Biochemist: This site on anthranilate phosphoribosyltransferase mixes nonpolar side chains, charged groups and exposed backbone across helix, loop and strand. How does a nanobody cover the greasy parts while satisfying the polar groups it takes away from water?

The target sequence is: MLTAIVLIDTAPDVIPEVAETVAGLAGVSEVYSVTGRADLVAIVRVRDHDKLADVIADGISKVPGVVRTETLLAFRAYSQVDLEQAFEIGLED

The starting nanobody is: QVQLVETGGGLVQPGGSLRLSCTASGFTDSDLISYWVRQAPGKGLEWLSGINDDGSLISYARSVKGRFTISRDNAKNTLYLQMNSLQPDDTAVYFCVKLGFDYRDLHTYDYWGQGTQVTVSS

Computed backbone of the complex, before any changes:
């Protein structure tokens, strides 16, 4: 399972429309409207690198109103699932 | 050598129409958004309209919706902007922009034409 964080710059006035369209794409788990250097952040989760490029290129980056995307490919995730698994292992001992 | 060439600008009277064309050459098919922006004298860039690779999705800025129509002819690698009911505050340099995608780093990049001047005055 690969995870990418996609920073999206949008044209003014179309942020909600772009966000809704991107959120409906297969492979997009979450979309956030944010402050700072990007307008939206999309979380993409797919099984392989070719699927990741399909979601970002053929999906997100083809939504009219998108002006630029930047992709942060996640190398390591830190999650509550990992913490809960470690906690359960410790308790069962 | 990726190149975008805008044509169809010029002087037009208020209420008139123009059709801008943007022809892409040397461009490997990246199948991303193409869009139009303009820059009026002393102002920043204003996004006008975007269209996806096959034309199935289109979006317009509120300032031009109903007056401008974006389209494309993929056989000719050409993007169009039909502009109707032009007014003096539509006077600007109009740029064609095409997004590309680098599959190695998964970033978009953009290509810009040189722009074409549209002047609306009596």
């Amino acid at each position: 399972m690969l995870t990418a964080i996609v920073l999206i710059d949008t044209a003014p006035d179309v942020i909600p429309e772009v966000a809704e369209t991107v959120a409906g794409l297969a492979g997009v788990s979450e979309v956030y409207s944010v402050t700072g250097r990007a307008d939206l952040v999309a979380i993409v989760r797919v099984r392989d690198h070719d699927k990741l490029a399909d979601v970002i290129a053929d999906g997100i980056s083809k939504v009219p109103g998108v002006v630029r995307t930047e992709t942060l490919l996640a190398f390591r995730a830190y999650s509550q699932v990992d913490l809960e698994q470690a906690f359960e292992i410790g308790l069962e001992d | 050598q990726v190149q975008l060439v805008e044509t169809g600008g010029g002087l037009v009277q208020p209420g008139g129409s123009l059709r801008l064309s943007c022809t892409a050459s040397g461009f490997t098919d990246s199948d991303l958004i193409s869009y139009w922006v303009r820059q009026a004298p002393g102002k920043g860039l204003e996004w006008l309209s975007g269209i996806n690779d096959d034309g199935s999705l289109i979006s317009y800025a509120r300032s031009v919706k109903g007056r401008f129509t974006i389209s494309r002819d993929n056989a000719k690698n050409t993007l169009y902007l039909q502009m109707n009911s032009l007014q003096p505050d539509d006077t600007a340099v109009y740029f064609c922009v095409k997004l590309g995608f680098d599959y190695r780093d998964l970033h978009t990049y953009d290509y810009w034409g040189q722009g074409t001047q549209v002047t609306v005055s009596s």

Structural biologist: Every structure and binding change here is a computational prediction, not an observation. Numbering runs sequentially along each chain, without an antibody scheme. All mutations are in the binder, and each design is compared with its parent, the best design so far.

Biochemist: What does L57R+L99E do?

Structural biologist: It is predicted to be strongly deleterious. In the parent, L57 in CDR2 rests on target P64 and L99 in CDR3 on target V67; the mutant cannot be placed reliably. Putting charges against these nonpolar residues is probably costly, though their effects cannot be separated.

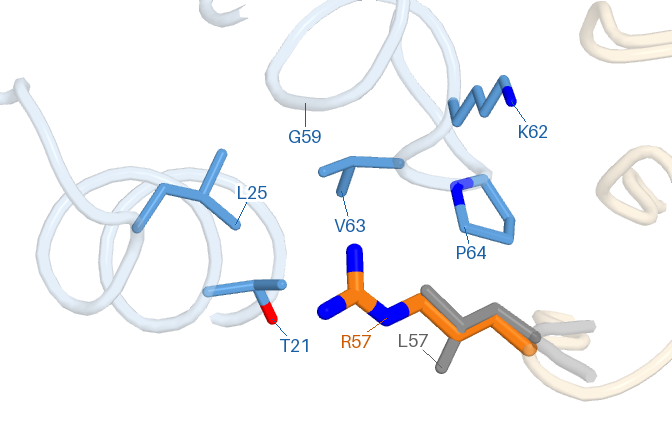
L57R near target K62, V63 and P64, with the old side chain gray, the new one orange and target residues blue. Throughout, dashed lines are the polar contacts of just the one model drawn; the text counts only contacts that most of the models share.

Biochemist: And I33V+L106G?

Structural biologist: That scores below the parent. Binder I33 touches target S61, K62, V63 and V66, whereas valine reaches only K62. Binder L106 lies against target L52, A53, I56 and T71, and glycine gives up that packing and a hydrogen bond to T71. Uncovering this largely nonpolar patch may explain the drop, but either mutation could contribute.

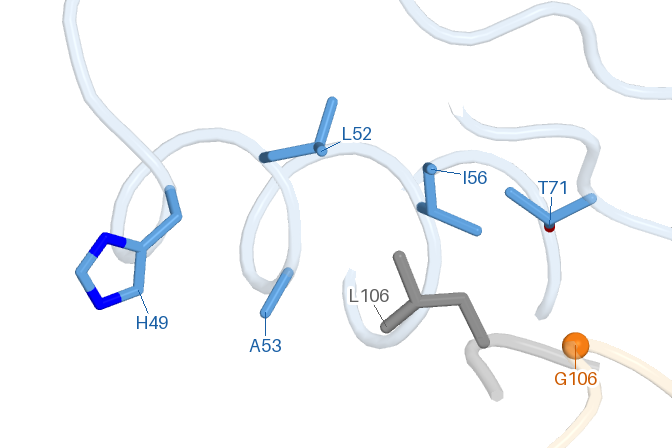
L106G beside target L52, A53, I56 and T71.

Biochemist: What about H107S?

Structural biologist: It is far superior by the score and becomes the parent. Histidine leans on target E70 and T71 and hydrogen-bonds to the T71 backbone. Serine keeps only the bond, suggesting that a small polar group satisfies this strand without having to fit a ring against it.

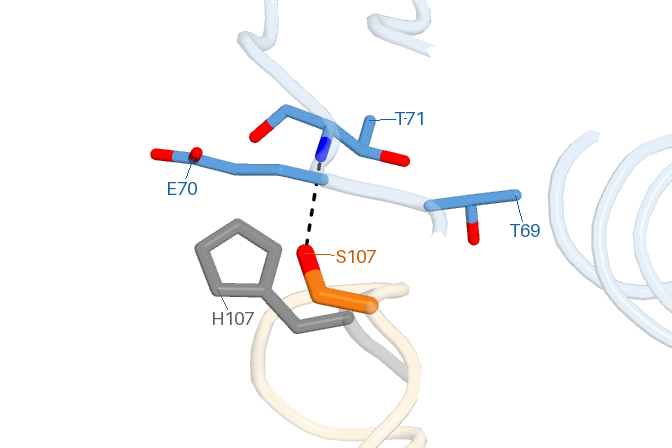
H107S beside target T69, E70 and T71.

Biochemist: How does L32F+N52L fare?

Structural biologist: By the model, it is much less likely to bind. The parent's L32 meets target S61 and K62, and its N52 meets target P64. No dependable pose emerges for the mutant, so I cannot tell whether the added ring or the lost amide is responsible.

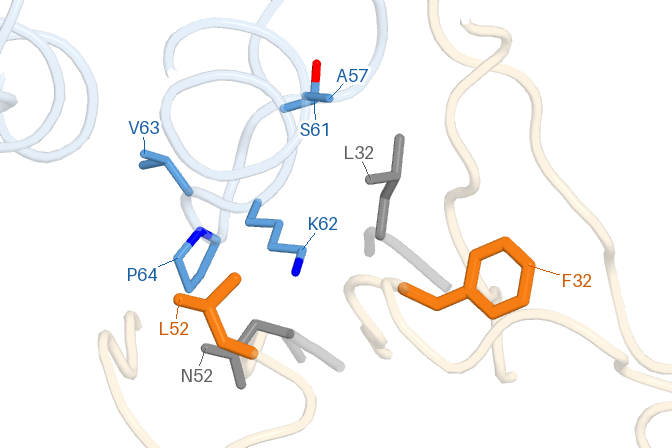
L32F+N52L near target S61, K62 and P64.

Biochemist: What about two tyrosines, D53Y+T108Y?

Structural biologist: They are expected to reduce affinity sharply. In the parent, D53 forms a salt bridge with target K62, while T108 hydrogen-bonds to the backbone of target T69. The mutant's placement is uncertain, but losing the charge and crowding the strand are both plausible costs.

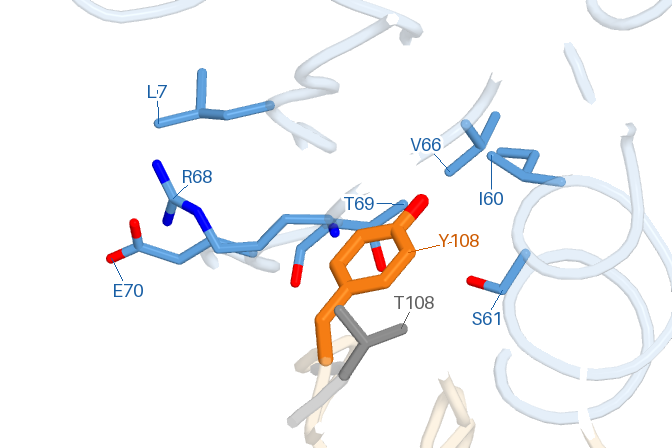
T108Y, with the variant laid onto the earlier design's pose, near target R68, T69 and E70.

Biochemist: And I58K?

Structural biologist: It scores far below the parent. Either side chain only grazes target P64, so direct contacts explain little. Elsewhere, binder L32 loses target K62 and binder I33 loses target S61 and V66, hinting at an indirect disturbance of CDR1.

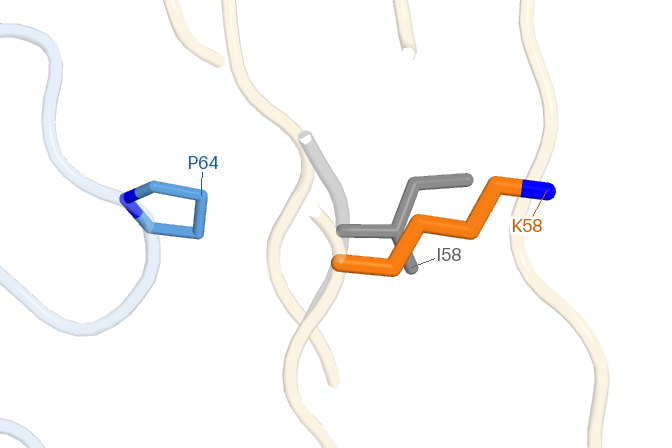
I58K near target P64.

Biochemist: What happens with I51W+F101Y?

Structural biologist: The pair is predicted to be highly deleterious. Binder I51 hardly reaches the target, while F101 sits on target helix residues I56 and A57. With no trustworthy mutant pose, I can only suggest that tryptophan strains the nanobody or that the new hydroxyl suits this nonpolar patch poorly.

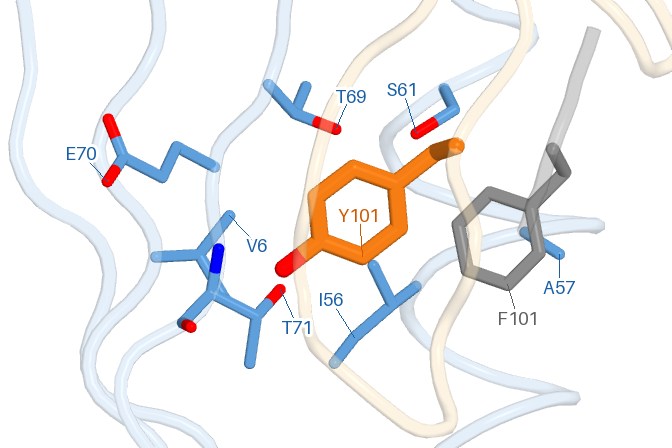
F101Y, with the variant laid onto the earlier design's pose, near target I56, A57 and S61.

Biochemist: And L32Y+D105R?

Structural biologist: This design is expected to enhance affinity, and both mutations carry forward. Tyrosine keeps leucine's contacts with target S61 and K62 and adds A57, while binder residue 105 only skims target T71 either way. Broader coverage of the helix seems a reasonable explanation, although neither mutation is tested alone.

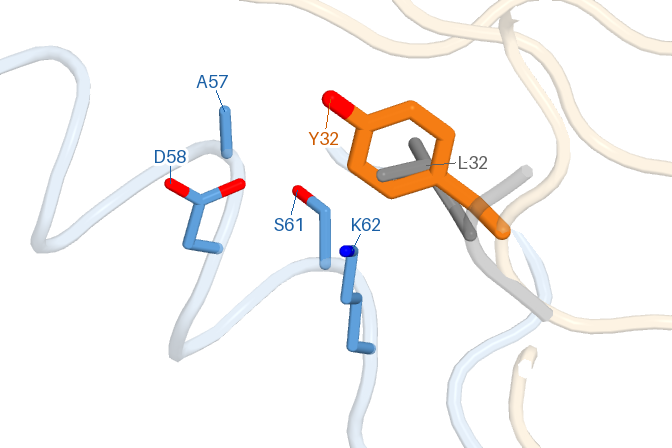
L32Y beside target A57, D58, S61 and K62.

Biochemist: What does Y32E do at that position?

Structural biologist: It is far inferior by the score. The ring's packing on target A57, S61 and K62 gives way to a marginal contact with K62. Glutamate could in principle pair with that lysine, but no salt bridge appears, so surface coverage seems to matter more here.

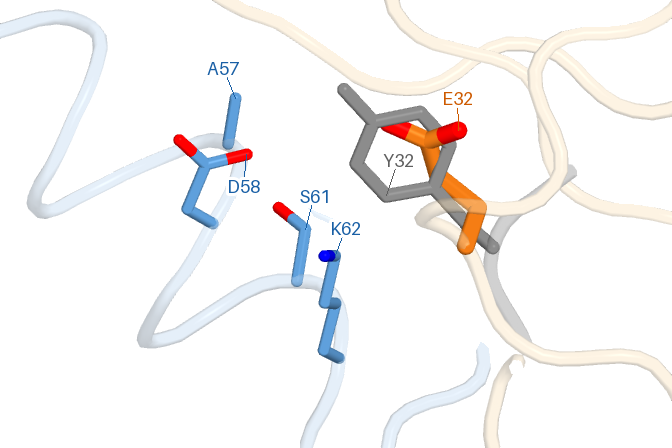
Y32E beside target A57, D58, S61 and K62.

Biochemist: How about T108P?

Structural biologist: The model makes it much less likely to bind. Binder T108 holds the backbone of target T69 through both its own backbone and its hydroxyl. Proline has neither an amide hydrogen nor a hydroxyl and restricts the chain's shape, so it probably breaks this pairing, though the mutant has no reliable pose to inspect.

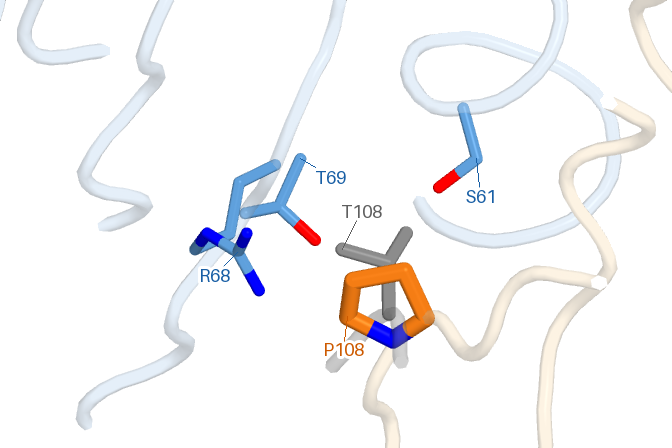
T108P near target S61, R68 and T69.

Biochemist: And Y103K+S107N?

Structural biologist: Together they score far below the parent. Binder Y103 covers target A53 and A57, whereas lysine keeps only A57. Asparagine retains serine's bond to target T71 and adds contact with E70, while binder Y32 loses its packing on the helix. Reduced helix coverage may be the cost, but I cannot assign it to one mutation.

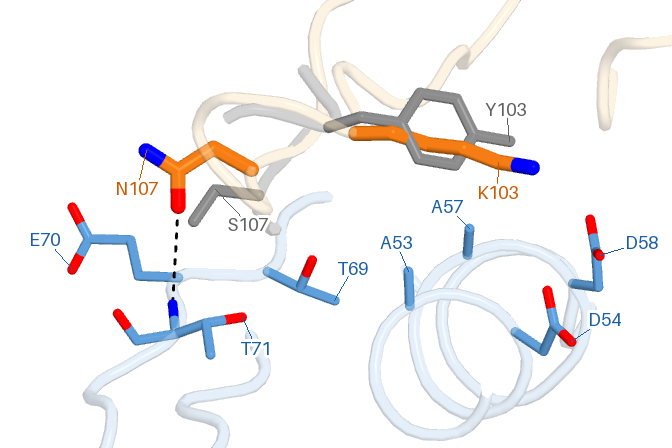
Y103K+S107N near target A53, A57, E70 and T71.

Biochemist: What does L106M change?

Structural biologist: It is predicted to be neutral, and the parent keeps leucine. Methionine covers the same target residues, L52, A53, I56 and T71, and preserves the hydrogen bond from its backbone to T71. The patch apparently accepts either hydrophobic side chain of about this size.

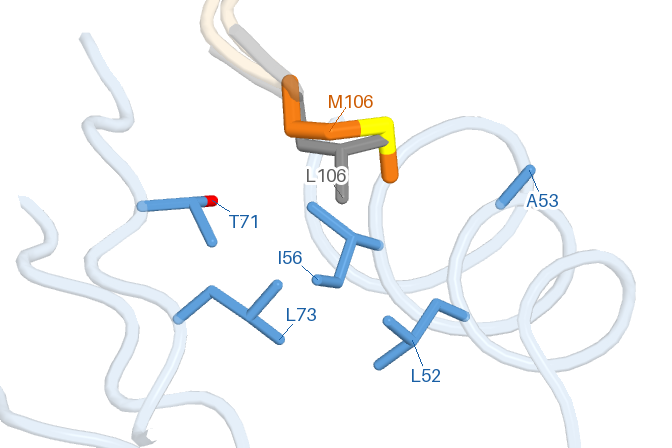
L106M against target L52, A53, I56 and T71.

Biochemist: What about L57W+Y103F?

Structural biologist: That pair is inferior by the score. Tryptophan extends leucine's contact with target P64 to A11 and G65, while phenylalanine keeps target A57 but loses A53. Binder T108 also stops packing against target T69. The added surface may not repay those losses, though the individual effects are unresolved.

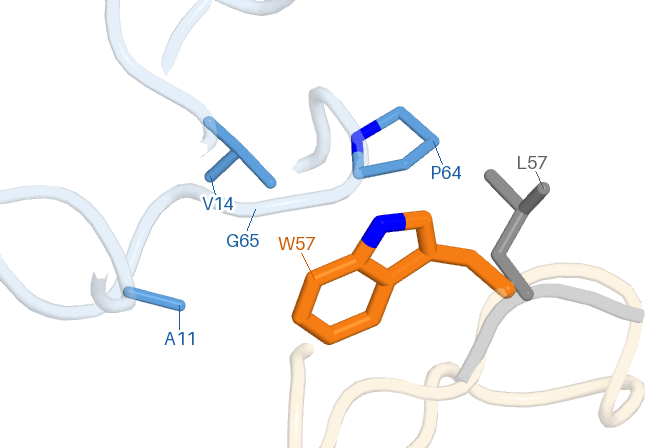
L57W, with the old binder laid onto the new pose, near target A11, P64 and G65.

Biochemist: And S107L?

Structural biologist: It is expected to reduce affinity. Leucine touches target E70 but cannot make serine's side-chain bond to the T71 backbone. Binder L106 gains a backbone-to-backbone bond there, yet binder Y32 loses its helix contacts. As with histidine and asparagine, a larger residue reaching E70 seems to bring no advantage.

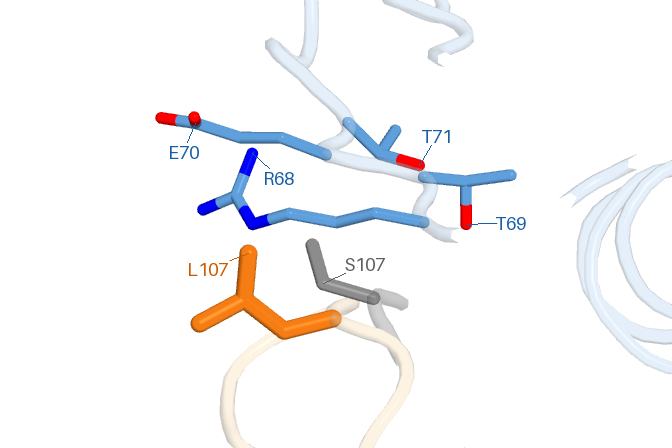
S107L beside target T69, E70 and T71.

Biochemist: How does D53Q fare?

Structural biologist: By the model, it is less likely to bind. Aspartate packs against target K62 and forms a salt bridge, whereas neutral glutamine scarcely reaches it. This single mutation suggests that the charge pair contributes something that polarity alone does not replace.

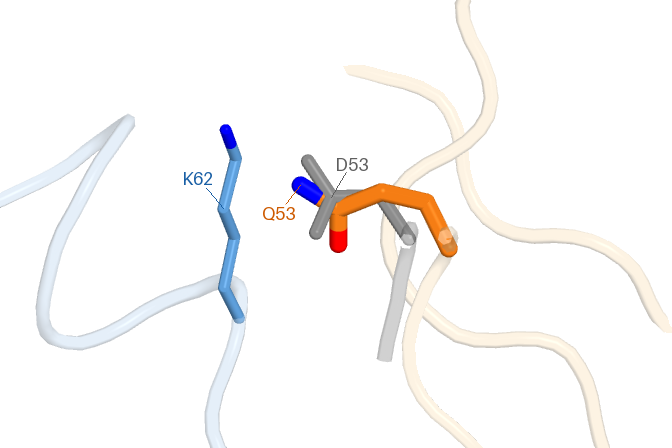
D53Q near target K62.

Biochemist: What about I33A?

Structural biologist: It is predicted to be beneficial and joins the parent. Isoleucine touches target K62, V63 and P64 at this stage. Alanine keeps only K62 but gains a backbone-to-backbone hydrogen bond with target S61. The smaller side chain probably lets CDR1 approach closely enough to make it; valine, tried alongside L106G, shows no such bond.

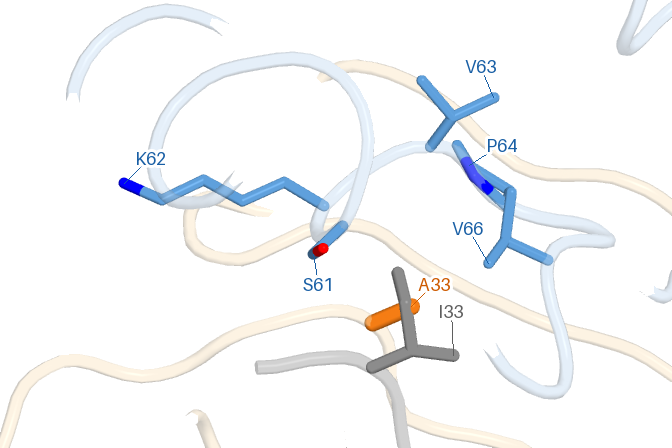
I33A beside target S61, K62, V63 and P64.

Biochemist: And D31K?

Structural biologist: It scores far below the parent. Both side chains only brush target K62, but neighbouring binder Y32 loses its contact with that lysine. Reversing the charge near K62 could be repulsive, although the contacts alone do not explain so large an effect.

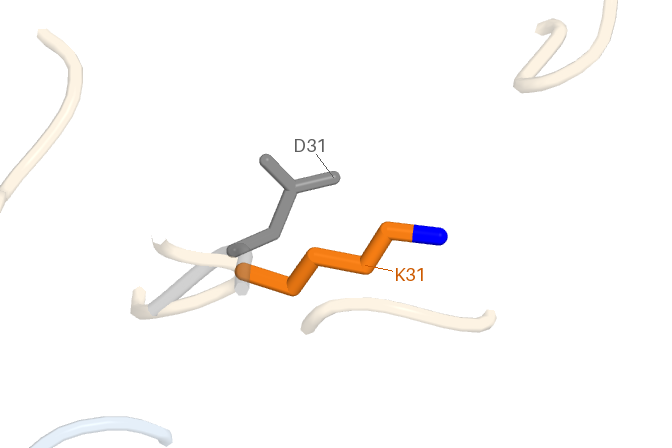
D31K, with no target residue close enough to be drawn.

Biochemist: What does Y32G do?

Structural biologist: It is predicted to be deleterious. Tyrosine spans target A57, S61 and K62, while glycine makes only glancing contact with the latter two. Binder L106 also loses target I56. Removing the ring presumably uncovers the helix, and glycine may loosen the loop.

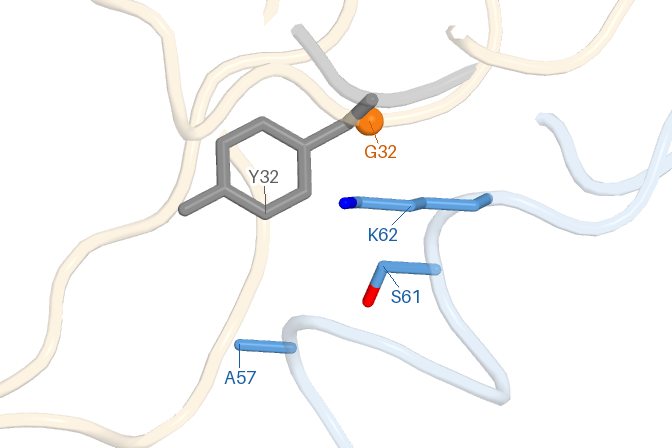
Y32G beside target A57, S61 and K62.

Biochemist: Which design is best overall?

Structural biologist: The one carrying L32Y+I33A+D105R+H107S. It scores far above the start and has a confidently predicted interface.

Its sequence is: QVQLVETGGGLVQPGGSLRLSCTASGFTDSDYASYWVRQAPGKGLEWLSGINDDGSLISYARSVKGRFTISRDNAKNTLYLQMNSLQPDDTAVYFCVKLGFDYRRLSTYDYWGQGTQVTVSS

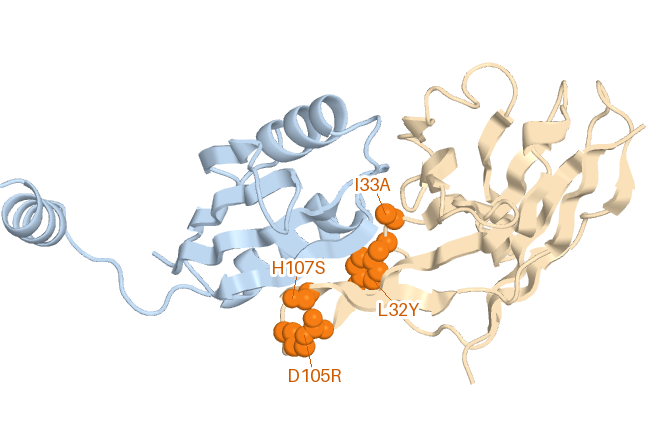
The whole final complex, with the target pale blue, the binder pale orange and the side chains of L32Y+I33A+D105R+H107S as orange spheres.

Biochemist: So what does this target want from a binder?

Structural biologist: The predictions favor broad nonpolar coverage of its helical surface. Binder Y32, F101 and Y103 provide aromatic rings around target A57, and leucine or methionine at binder position 106 covers target L52, A53 and I56. Binder L57 and L99 supply nonpolar contacts at target P64 and V67, supported by binder Y35 and W47.

They also favor close backbone contacts: a small alanine at binder position 33 bonding to target S61, a small polar serine at 107 bonding to target T71, and threonine at 108 pairing with target T69. An acidic residue at binder position 53 complements target K62. Binder R62 also forms a salt bridge with target D13 in the final model, though no mutation tests it, and the separate value of binder R105 is unknown.

On the binder, the predictions argue against lysine at 31 or 58, glutamate or glycine at 32, bulk at 107 and proline at 108. Charges at 57 and 99 and glycine at 106 look unfavorable too, although that evidence comes only from paired mutations.